# Nanobody design against a Wallemia rhodanese domain

The target is a rhodanese domain-containing protein from the fungus Wallemia, and the sequence used may be just one domain of it. The site is largely helical, with a basic patch beside a short loop and a stretch of small and nonpolar side chains. Every structure and outcome here comes from computation, and no binding has been measured.

Target: MNFVQYKDIKPLTEAPTEDKVLIDVREPNEVIQGSIPSSYNLPLSKFEHALDLDDAEFKNLYGFNNPASGNDHKRDSIFFCLSGKRAAIACDLATKRGIKNIHNYQGSYADWLANEQAREQKALD

Starting nanobody (VHH): QVQLQESGGGLVQAGGSLRLSCAASGSVLSDGATTWYRQAPGKQREWVATMLSPDMLEYASSVEGRFTLSRDNAKNTVYLQMNSLKPEDTAVYYCNLIINGRLYWGQGTQVTVSS

Backbone model:
């Protein structure tokens, strides 16, 4: 598991690529109030069951390719939540499933908001 | 205008207890997520604990079992009860509130734990 920072996340929100996926493991009632742009929601409460789905069903439900697929060895999966704890659990669960290229955005949505608000303030100064 | 004010910090001997308060105005704490962070001199800010709801509390492993979150909705205040304090808990403690896609910080309260 690798840790990533805001500087690694921001470019993905502006120019998403197929080889990296941002995964918000918060519950849907948190996500409707805002999330990191270009992210997909896979709630931690659904995490293990979701990884057992076939690839077509996973894609239909969650909008991205199942990271547990046997043919997806090049894609980076980047997990985040609100403050980092649930993201760490998701990373551990993904590791136990044999998923490779796992990244933890430990500061999570709180850090992203702090950085975005700081950027907004500098633009006004 | 949302404002957060921490209080309850101070000097305490190792093994002692303190209760920090985070009082809010201009917003309702129960509508958002309240988080405590701490920052020791020369170190990066460290996540301590988050109240997502009264039934969904999260703690850093370094404080789990020693620190307890609670909330008084009538006072619009979140509390951090800190027991069994250690010198390594010495830091400025900050609360923040995330509500409606915005993040707000308090000014911080100093906690010093002497051996």
């Amino acid at each position: 598991m690798n840790f990533v920072q805001y500087k690694d996340i921001k470019p993905l929100t502006e120019a998403p690529t197929e080889d990296k996926v941002l995964i918000d493991v918060r519950e849907p009632n948190e996500v409707i109030q805002g999330s990191i742009p270009s992210s997909y929601n896979l709630p931690l409460s659904k995490f293990e069951h979701a990884l057992d789905l076939d690839d077509a069903e996973f894609k239909n439900l969650y909008g991205f390719n199942n990271p547990a697929s046997g043919n997806d060895h090049k894609r980076d999966s980047i997990f985040f939540c609100l403050s980092g704890k649930r993201a760490a659990i998701a990373c551990d669960l993904a590791t136990k499933r044999g998923i490779k290229n796992i990244h933890n955005y430990q500061g999570s949505y709180a850090d992203w908001l702090a950085n975005e608000q700081a950027r907004e303030q500098k633009a006004l100064d | 205008q949302v404002q957060l004010q921490e209080s309850g910090g101070g000097l305490v001997q190792a093994g002692g207890s303190l209760r920090l308060s985070c009082a809010a105005s201009g917003s309702v704490l129960s509508d958002g997520a309240t988080t405590w962070y701490r920052q020791a001199p020369g170190k990066q800010r460290e996540w301590v604990a988050t109240m997502l709801s009264p039934d969904m509390l999260e703690y850093a492993s370094s404080v789990e079992g020693r620190f307890t979150l609670s909330r008084d909705n009538a006072k619009n205040t979140v509390y951090l009860q800190m027991n069994s304090l250690k010198p390594e808990d010495t830091a400025v403690y900050y609360c923040n509130l995330i509500i409606n896609g915005r993040l707000y910080w308090g000014q911080g309260t100093q906690v010093t734990v002497s051996s």

Residues are numbered sequentially along each chain, not by an antibody scheme. At the start, the binder's CDR2 and nearby framework meet target S83, K85 and R86, while CDR3 lies along the helical stretch from target A110 to E120. Each design makes one substitution in the binder and is compared with the reference, the best design so far.

## CDR1 and the CDR3 helix contact

D31→P, in CDR1, has a strongly negative predicted effect. The aspartate only grazes target Q33, and the proline keeps no consistent contact. So small a loss hardly explains the result. Proline restricts the backbone and lacks an amide hydrogen, so it may disturb the loop's shape. D31 stays.

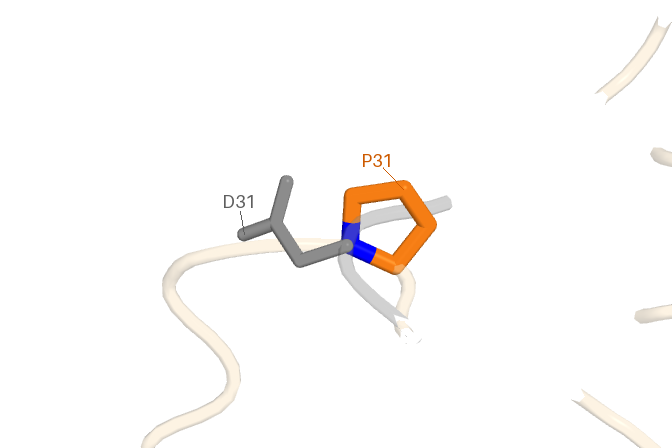
Binder D31→P, with no target residue near enough to draw; close-ups show the old side chain in gray, the new one in orange and target residues in blue. Each close-up shows one of several predicted models, with close polar atoms joined by dashes; the text goes by what most predictions agree on, which may be fewer bonds.

L103→Y, in CDR3, is computed to be highly unfavorable. The leucine rests against target A110 and L113, with a backbone hydrogen bond to Q117. With tyrosine the nanobody takes a different pose, in which the new residue hydrogen bonds to the backbone of target L44 and lies against S45, E48 and L93. The larger ring may fit the original site poorly.

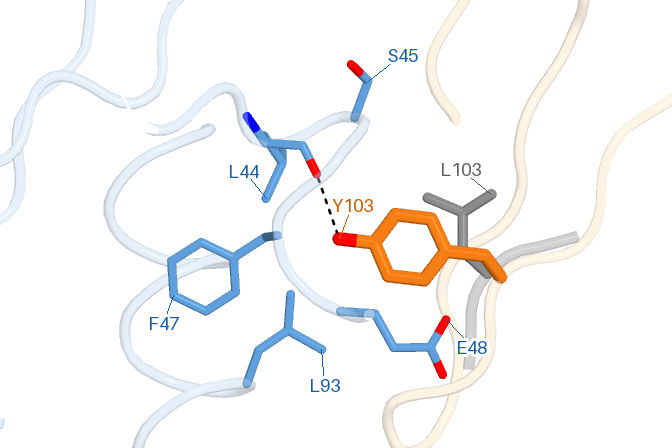
Binder L103→Y near target L44, S45, E48 and L93, with the old binder laid onto the new pose.

For L103→H, the predicted effect is also strongly negative. The nanobody cannot be placed reliably, so there are no new contacts to interpret. A polar ring is plausibly a poor replacement for leucine against the nonpolar side chains of target A110 and L113. The starting design remains the reference.

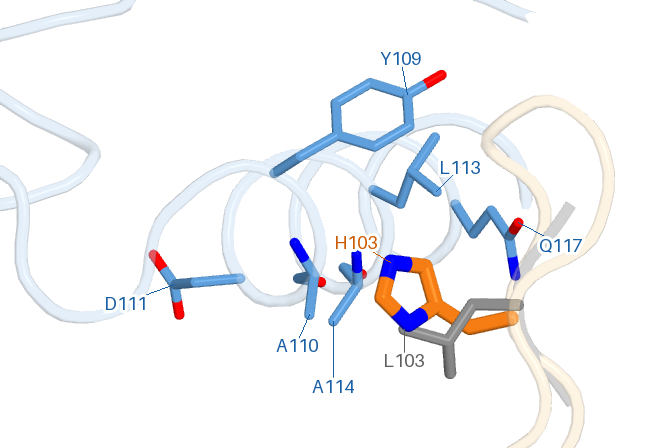
Binder L103→H beside target A110, L113 and Q117, with the variant laid onto the earlier design's pose.

## CDR2 and the surface around target R86

L52→I is computed to be favorable. Leucine sits loosely near target E30, L82 and R86, whereas isoleucine settles against E30. The two have the same size but branch at different points, and branching nearer the backbone probably brings nonpolar bulk up to the glutamate's carbon chain. This design becomes the reference.

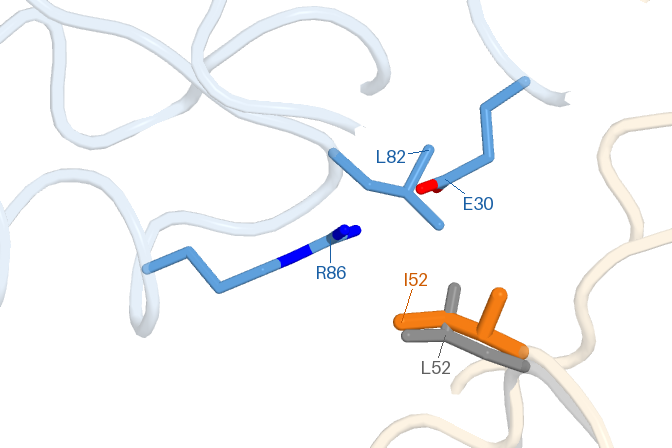
Binder L52→I with target E30, L82 and R86.

The predicted effect of M56→F is positive. Methionine just brushes target E27 and R86, while phenylalanine lies against R86. An aromatic face suits arginine's flat, charged end and the carbon chain beneath it, which may contribute here. F56 joins I52 in the reference.

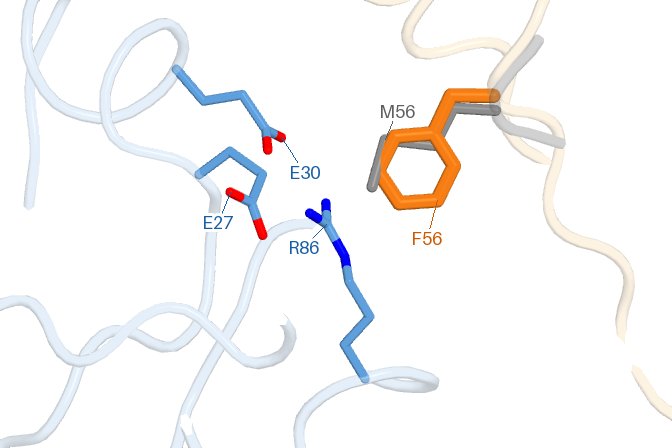
Binder M56→F with target E27, E30 and R86.

E58→W has a large negative predicted effect. The glutamate lies against target K85 and R86 and forms a salt bridge with R86. With tryptophan, no dependable pose emerges. The substitution both removes the charge that complements this basic patch and adds considerable bulk, and either could be responsible. E58 is kept.

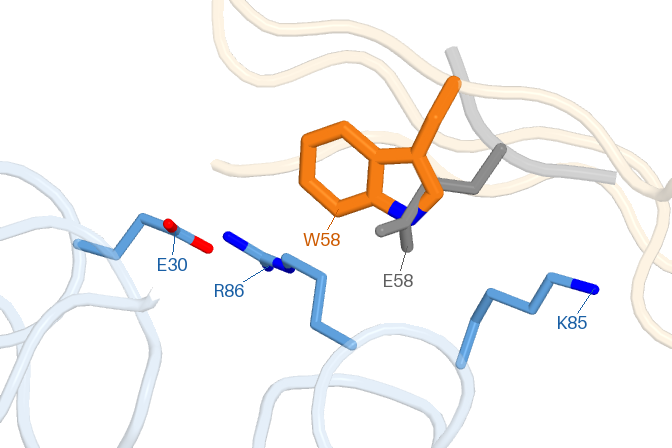
Binder E58→W with target E30, K85 and R86.

I52→L, which restores the original residue with F56 now present, is computed to be unfavorable. The close contact with target E30 gives way to glancing ones with E30, L82 and R86, and binder F56 also loses its hold on R86. This suggests that isoleucine helps position its neighbor as well as making its own contact, and I52 stays.

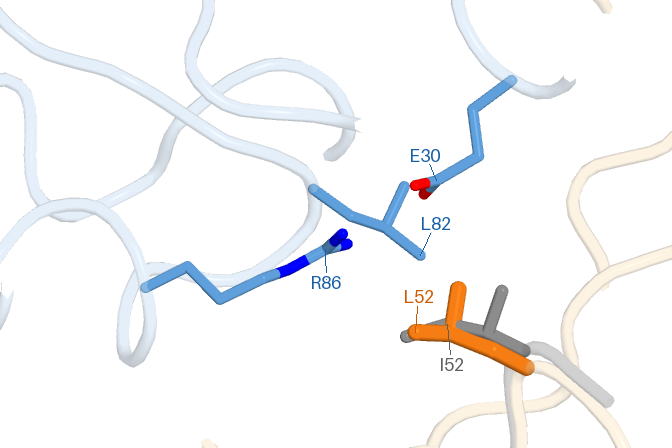
Binder I52→L with target E30, L82 and R86.

## CDR3 and the adjoining CDR1 surface

With R102→S in CDR3, the predicted effect is strongly negative. Arginine runs along target Q117 and makes a salt bridge with E120. Serine, short and uncharged, makes no lasting contact, and binder L103 shifts from target A110 toward A114. The loss of reach and charge is the likely cause, and R102 is retained.

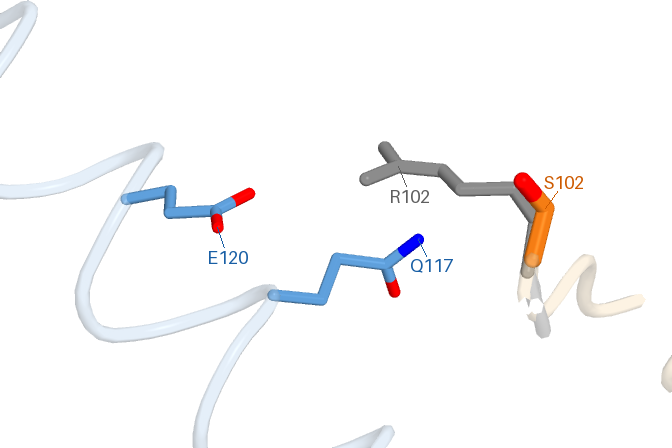
Binder R102→S with target Q117 and E120.

T35→L, in CDR1, is computed to be favorable. Threonine skims target S83, and leucine extends toward L82 and A110 as well, though still only lightly. Binder L103 again trades target A110 for A114, but that shift also accompanies R102→S, so it is not a benefit in any obvious way. The contacts leave the gain largely unexplained, though leucine may fill space at the interface better. The reference now carries L35, I52 and F56.

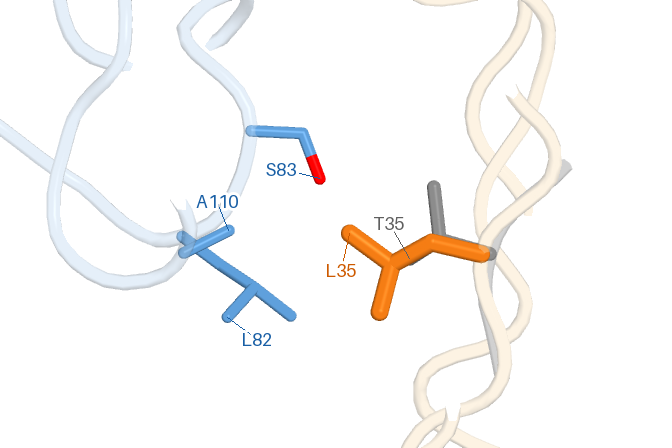
Binder T35→L with target L82, S83 and A110.

G101→A, in CDR3, is computed to be neutral. Both residues hover near target Q33, Y109, L113 and Q117 without engaging them closely. Binder L103 loses its close contact with target L113, at no evident cost. The loop apparently accepts a methyl group here but gains nothing from it, so G101 remains.

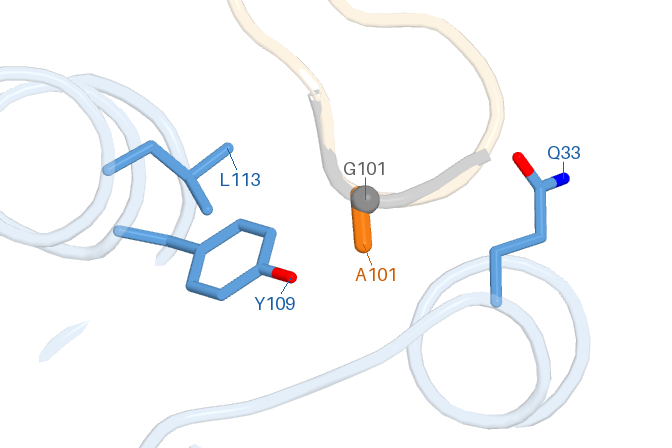
Binder G101→A with target Q33, Y109 and L113.

The predicted effect of L103→F is negative. In the current reference, leucine lies against target L113 and A114 and keeps its backbone hydrogen bond to Q117. Phenylalanine preserves all of this and adds A110, so the contacts alone do not explain the decline. A rigid, flat ring may follow the helix surface less well than a branched chain does.

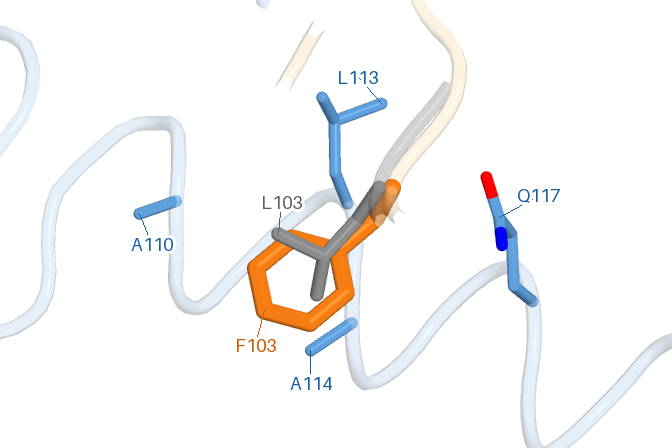
Binder L103→F with target A110, L113, A114 and Q117.

L103→Q is likewise computed to be unfavorable. Glutamine keeps leucine's contacts with target L113, A114 and Q117, and adds hydrogen bonds to the backbone of A110 and A114. An amide must give up water to sit on this nonpolar patch, and the new bonds may not repay that cost. L103 is kept.

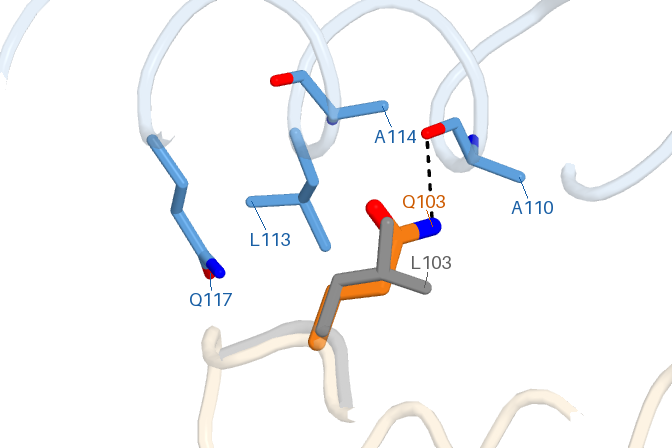
Binder L103→Q with target A110, L113, A114 and Q117.

G101→R has essentially no predicted effect. In place of glycine's faint contacts, the long side chain reaches target G34, while binder L103 again slips off target L113. Since alanine and arginine fare alike, this position probably has open space beside it. The reference keeps glycine.

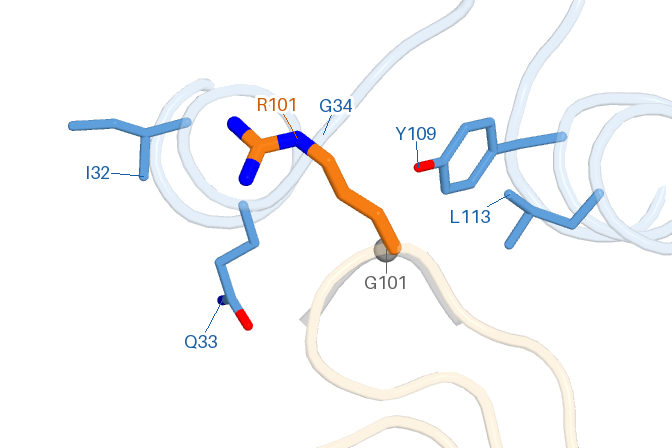
Binder G101→R with target Q33, G34, Y109 and L113.

## CDR2 and CDR3 along the basic patch and helices

Y59→L, in CDR2, is computed to make little difference. Both residues hydrogen bond to target K85 through their backbone. That bond does not involve the side chain, which likely explains why the ring can be exchanged. Y59 stays in the reference.

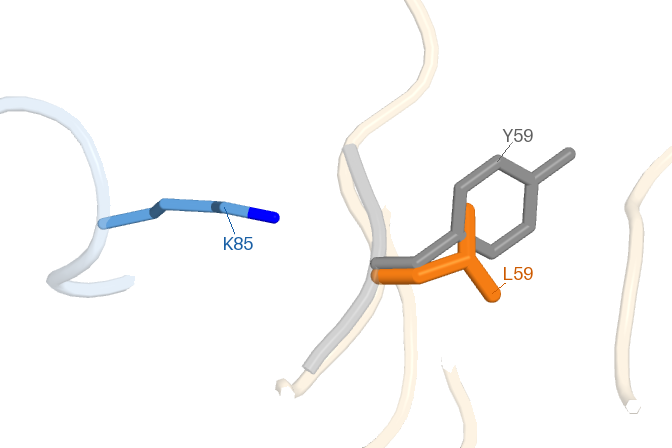
Binder Y59→L with target K85.

For L103→N, in CDR3, the predicted effect is negative. Asparagine retains the contact with target L113 and the backbone bond to Q117, but loses A114. It is close to leucine in shape yet polar, which suggests that nonpolar character matters here along with fit. The substitution is not carried forward.

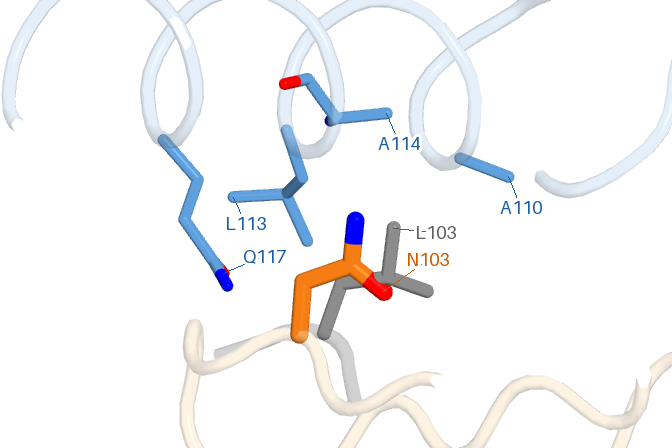
Binder L103→N with target A110, L113, A114 and Q117.

F56→K, in CDR2, is computed to be neutral. The ring's contact with target R86 disappears, and lysine only approaches E27, with no salt bridge. Elsewhere, binder N100 gains a backbone hydrogen bond to target Q33, which may compensate. An aromatic residue is therefore not the only workable choice at position 56, although the reference keeps F56.

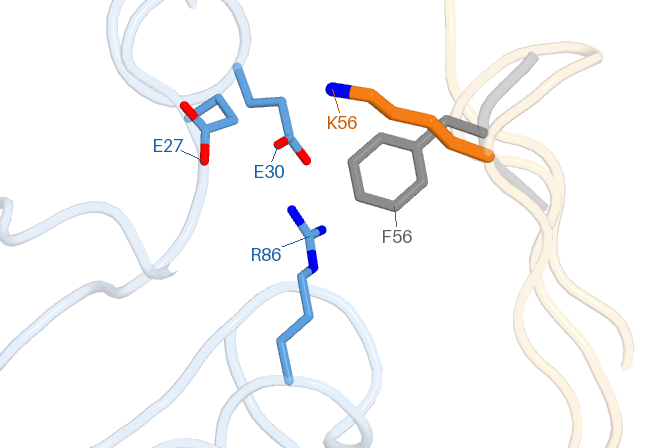
Binder F56→K with target E27, E30 and R86.

N100→W, in CDR3, leaves the prediction about where it was. Asparagine makes slight contact with target Q33, and tryptophan leans fully against it. Covering a polar side chain at what appears to be the rim of the site may bury too little nonpolar surface to matter. N100 remains.

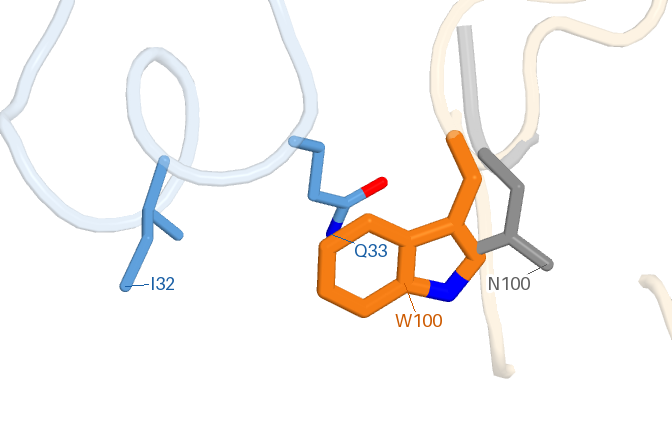
Binder N100→W with target I32 and Q33.

L103→Y, now made with L35, I52 and F56 in place, is computed to be unfavorable. This time the nanobody stays at the site. Tyrosine keeps leucine's contacts with target L113, A114 and Q117 and adds A110, just as phenylalanine does. The penalty is smaller than in the starting design, perhaps because the rest of the interface holds the pose better, but a ring again seems to fit less well than leucine.

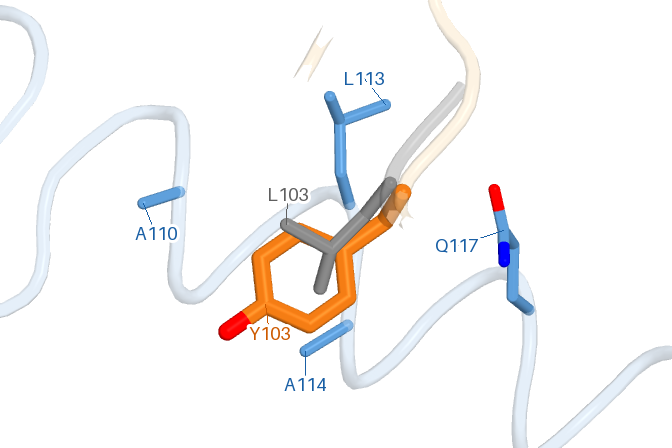
Binder L103→Y with target A110, L113, A114 and Q117.

## The complete interface

The best design overall combines T35→L, L52→I and M56→F. Against the starting nanobody, their joint predicted effect is strongly positive, and the interface is modelled with confidence.

Final nanobody: QVQLQESGGGLVQAGGSLRLSCAASGSVLSDGATLWYRQAPGKQREWVATMISPDFLEYASSVEGRFTLSRDNAKNTVYLQMNSLKPEDTAVYYCNLIINGRLYWGQGTQVTVSS

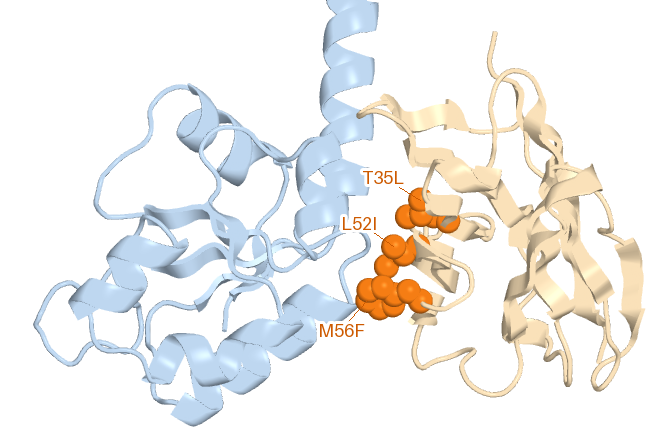
The whole final complex, with the target in pale blue, the binder in pale orange and the side chains that differ from the start as orange spheres.

## What the target wants from a binder

The predictions favor complementary charges on both sides of the site. Binder E58 pairs with target R86, and binder R102 with target E120. The one replacement tried at each is computed to be very costly. Framework E64 also pairs with target K85, binder W47 rests on target S83 and K85, and binder T50 hydrogen bonds to target S83, though these three positions are untested.

Along the helix bearing target A110, L113 and A114, the predictions favor branched nonpolar side chains. Binder I98, also untested, covers A110 and L113, and leucine at 103 outperforms every aromatic or polar alternative tried. Nearby, leucine is preferred to threonine at binder position 35. In CDR2, isoleucine at 52 suits target E30, and phenylalanine at 56 suits target R86, with lysine faring about as well. Binder positions 59, 100 and 101 tolerate the substitutions tried without benefiting.

The changes to avoid, by these predictions, are proline at binder position 31, loss of the charged residues at 58 and 102, and rings or amides at 103. Extra contacts or hydrogen bonds do not by themselves improve a design, and the shape and polarity of the side chain appear to matter more.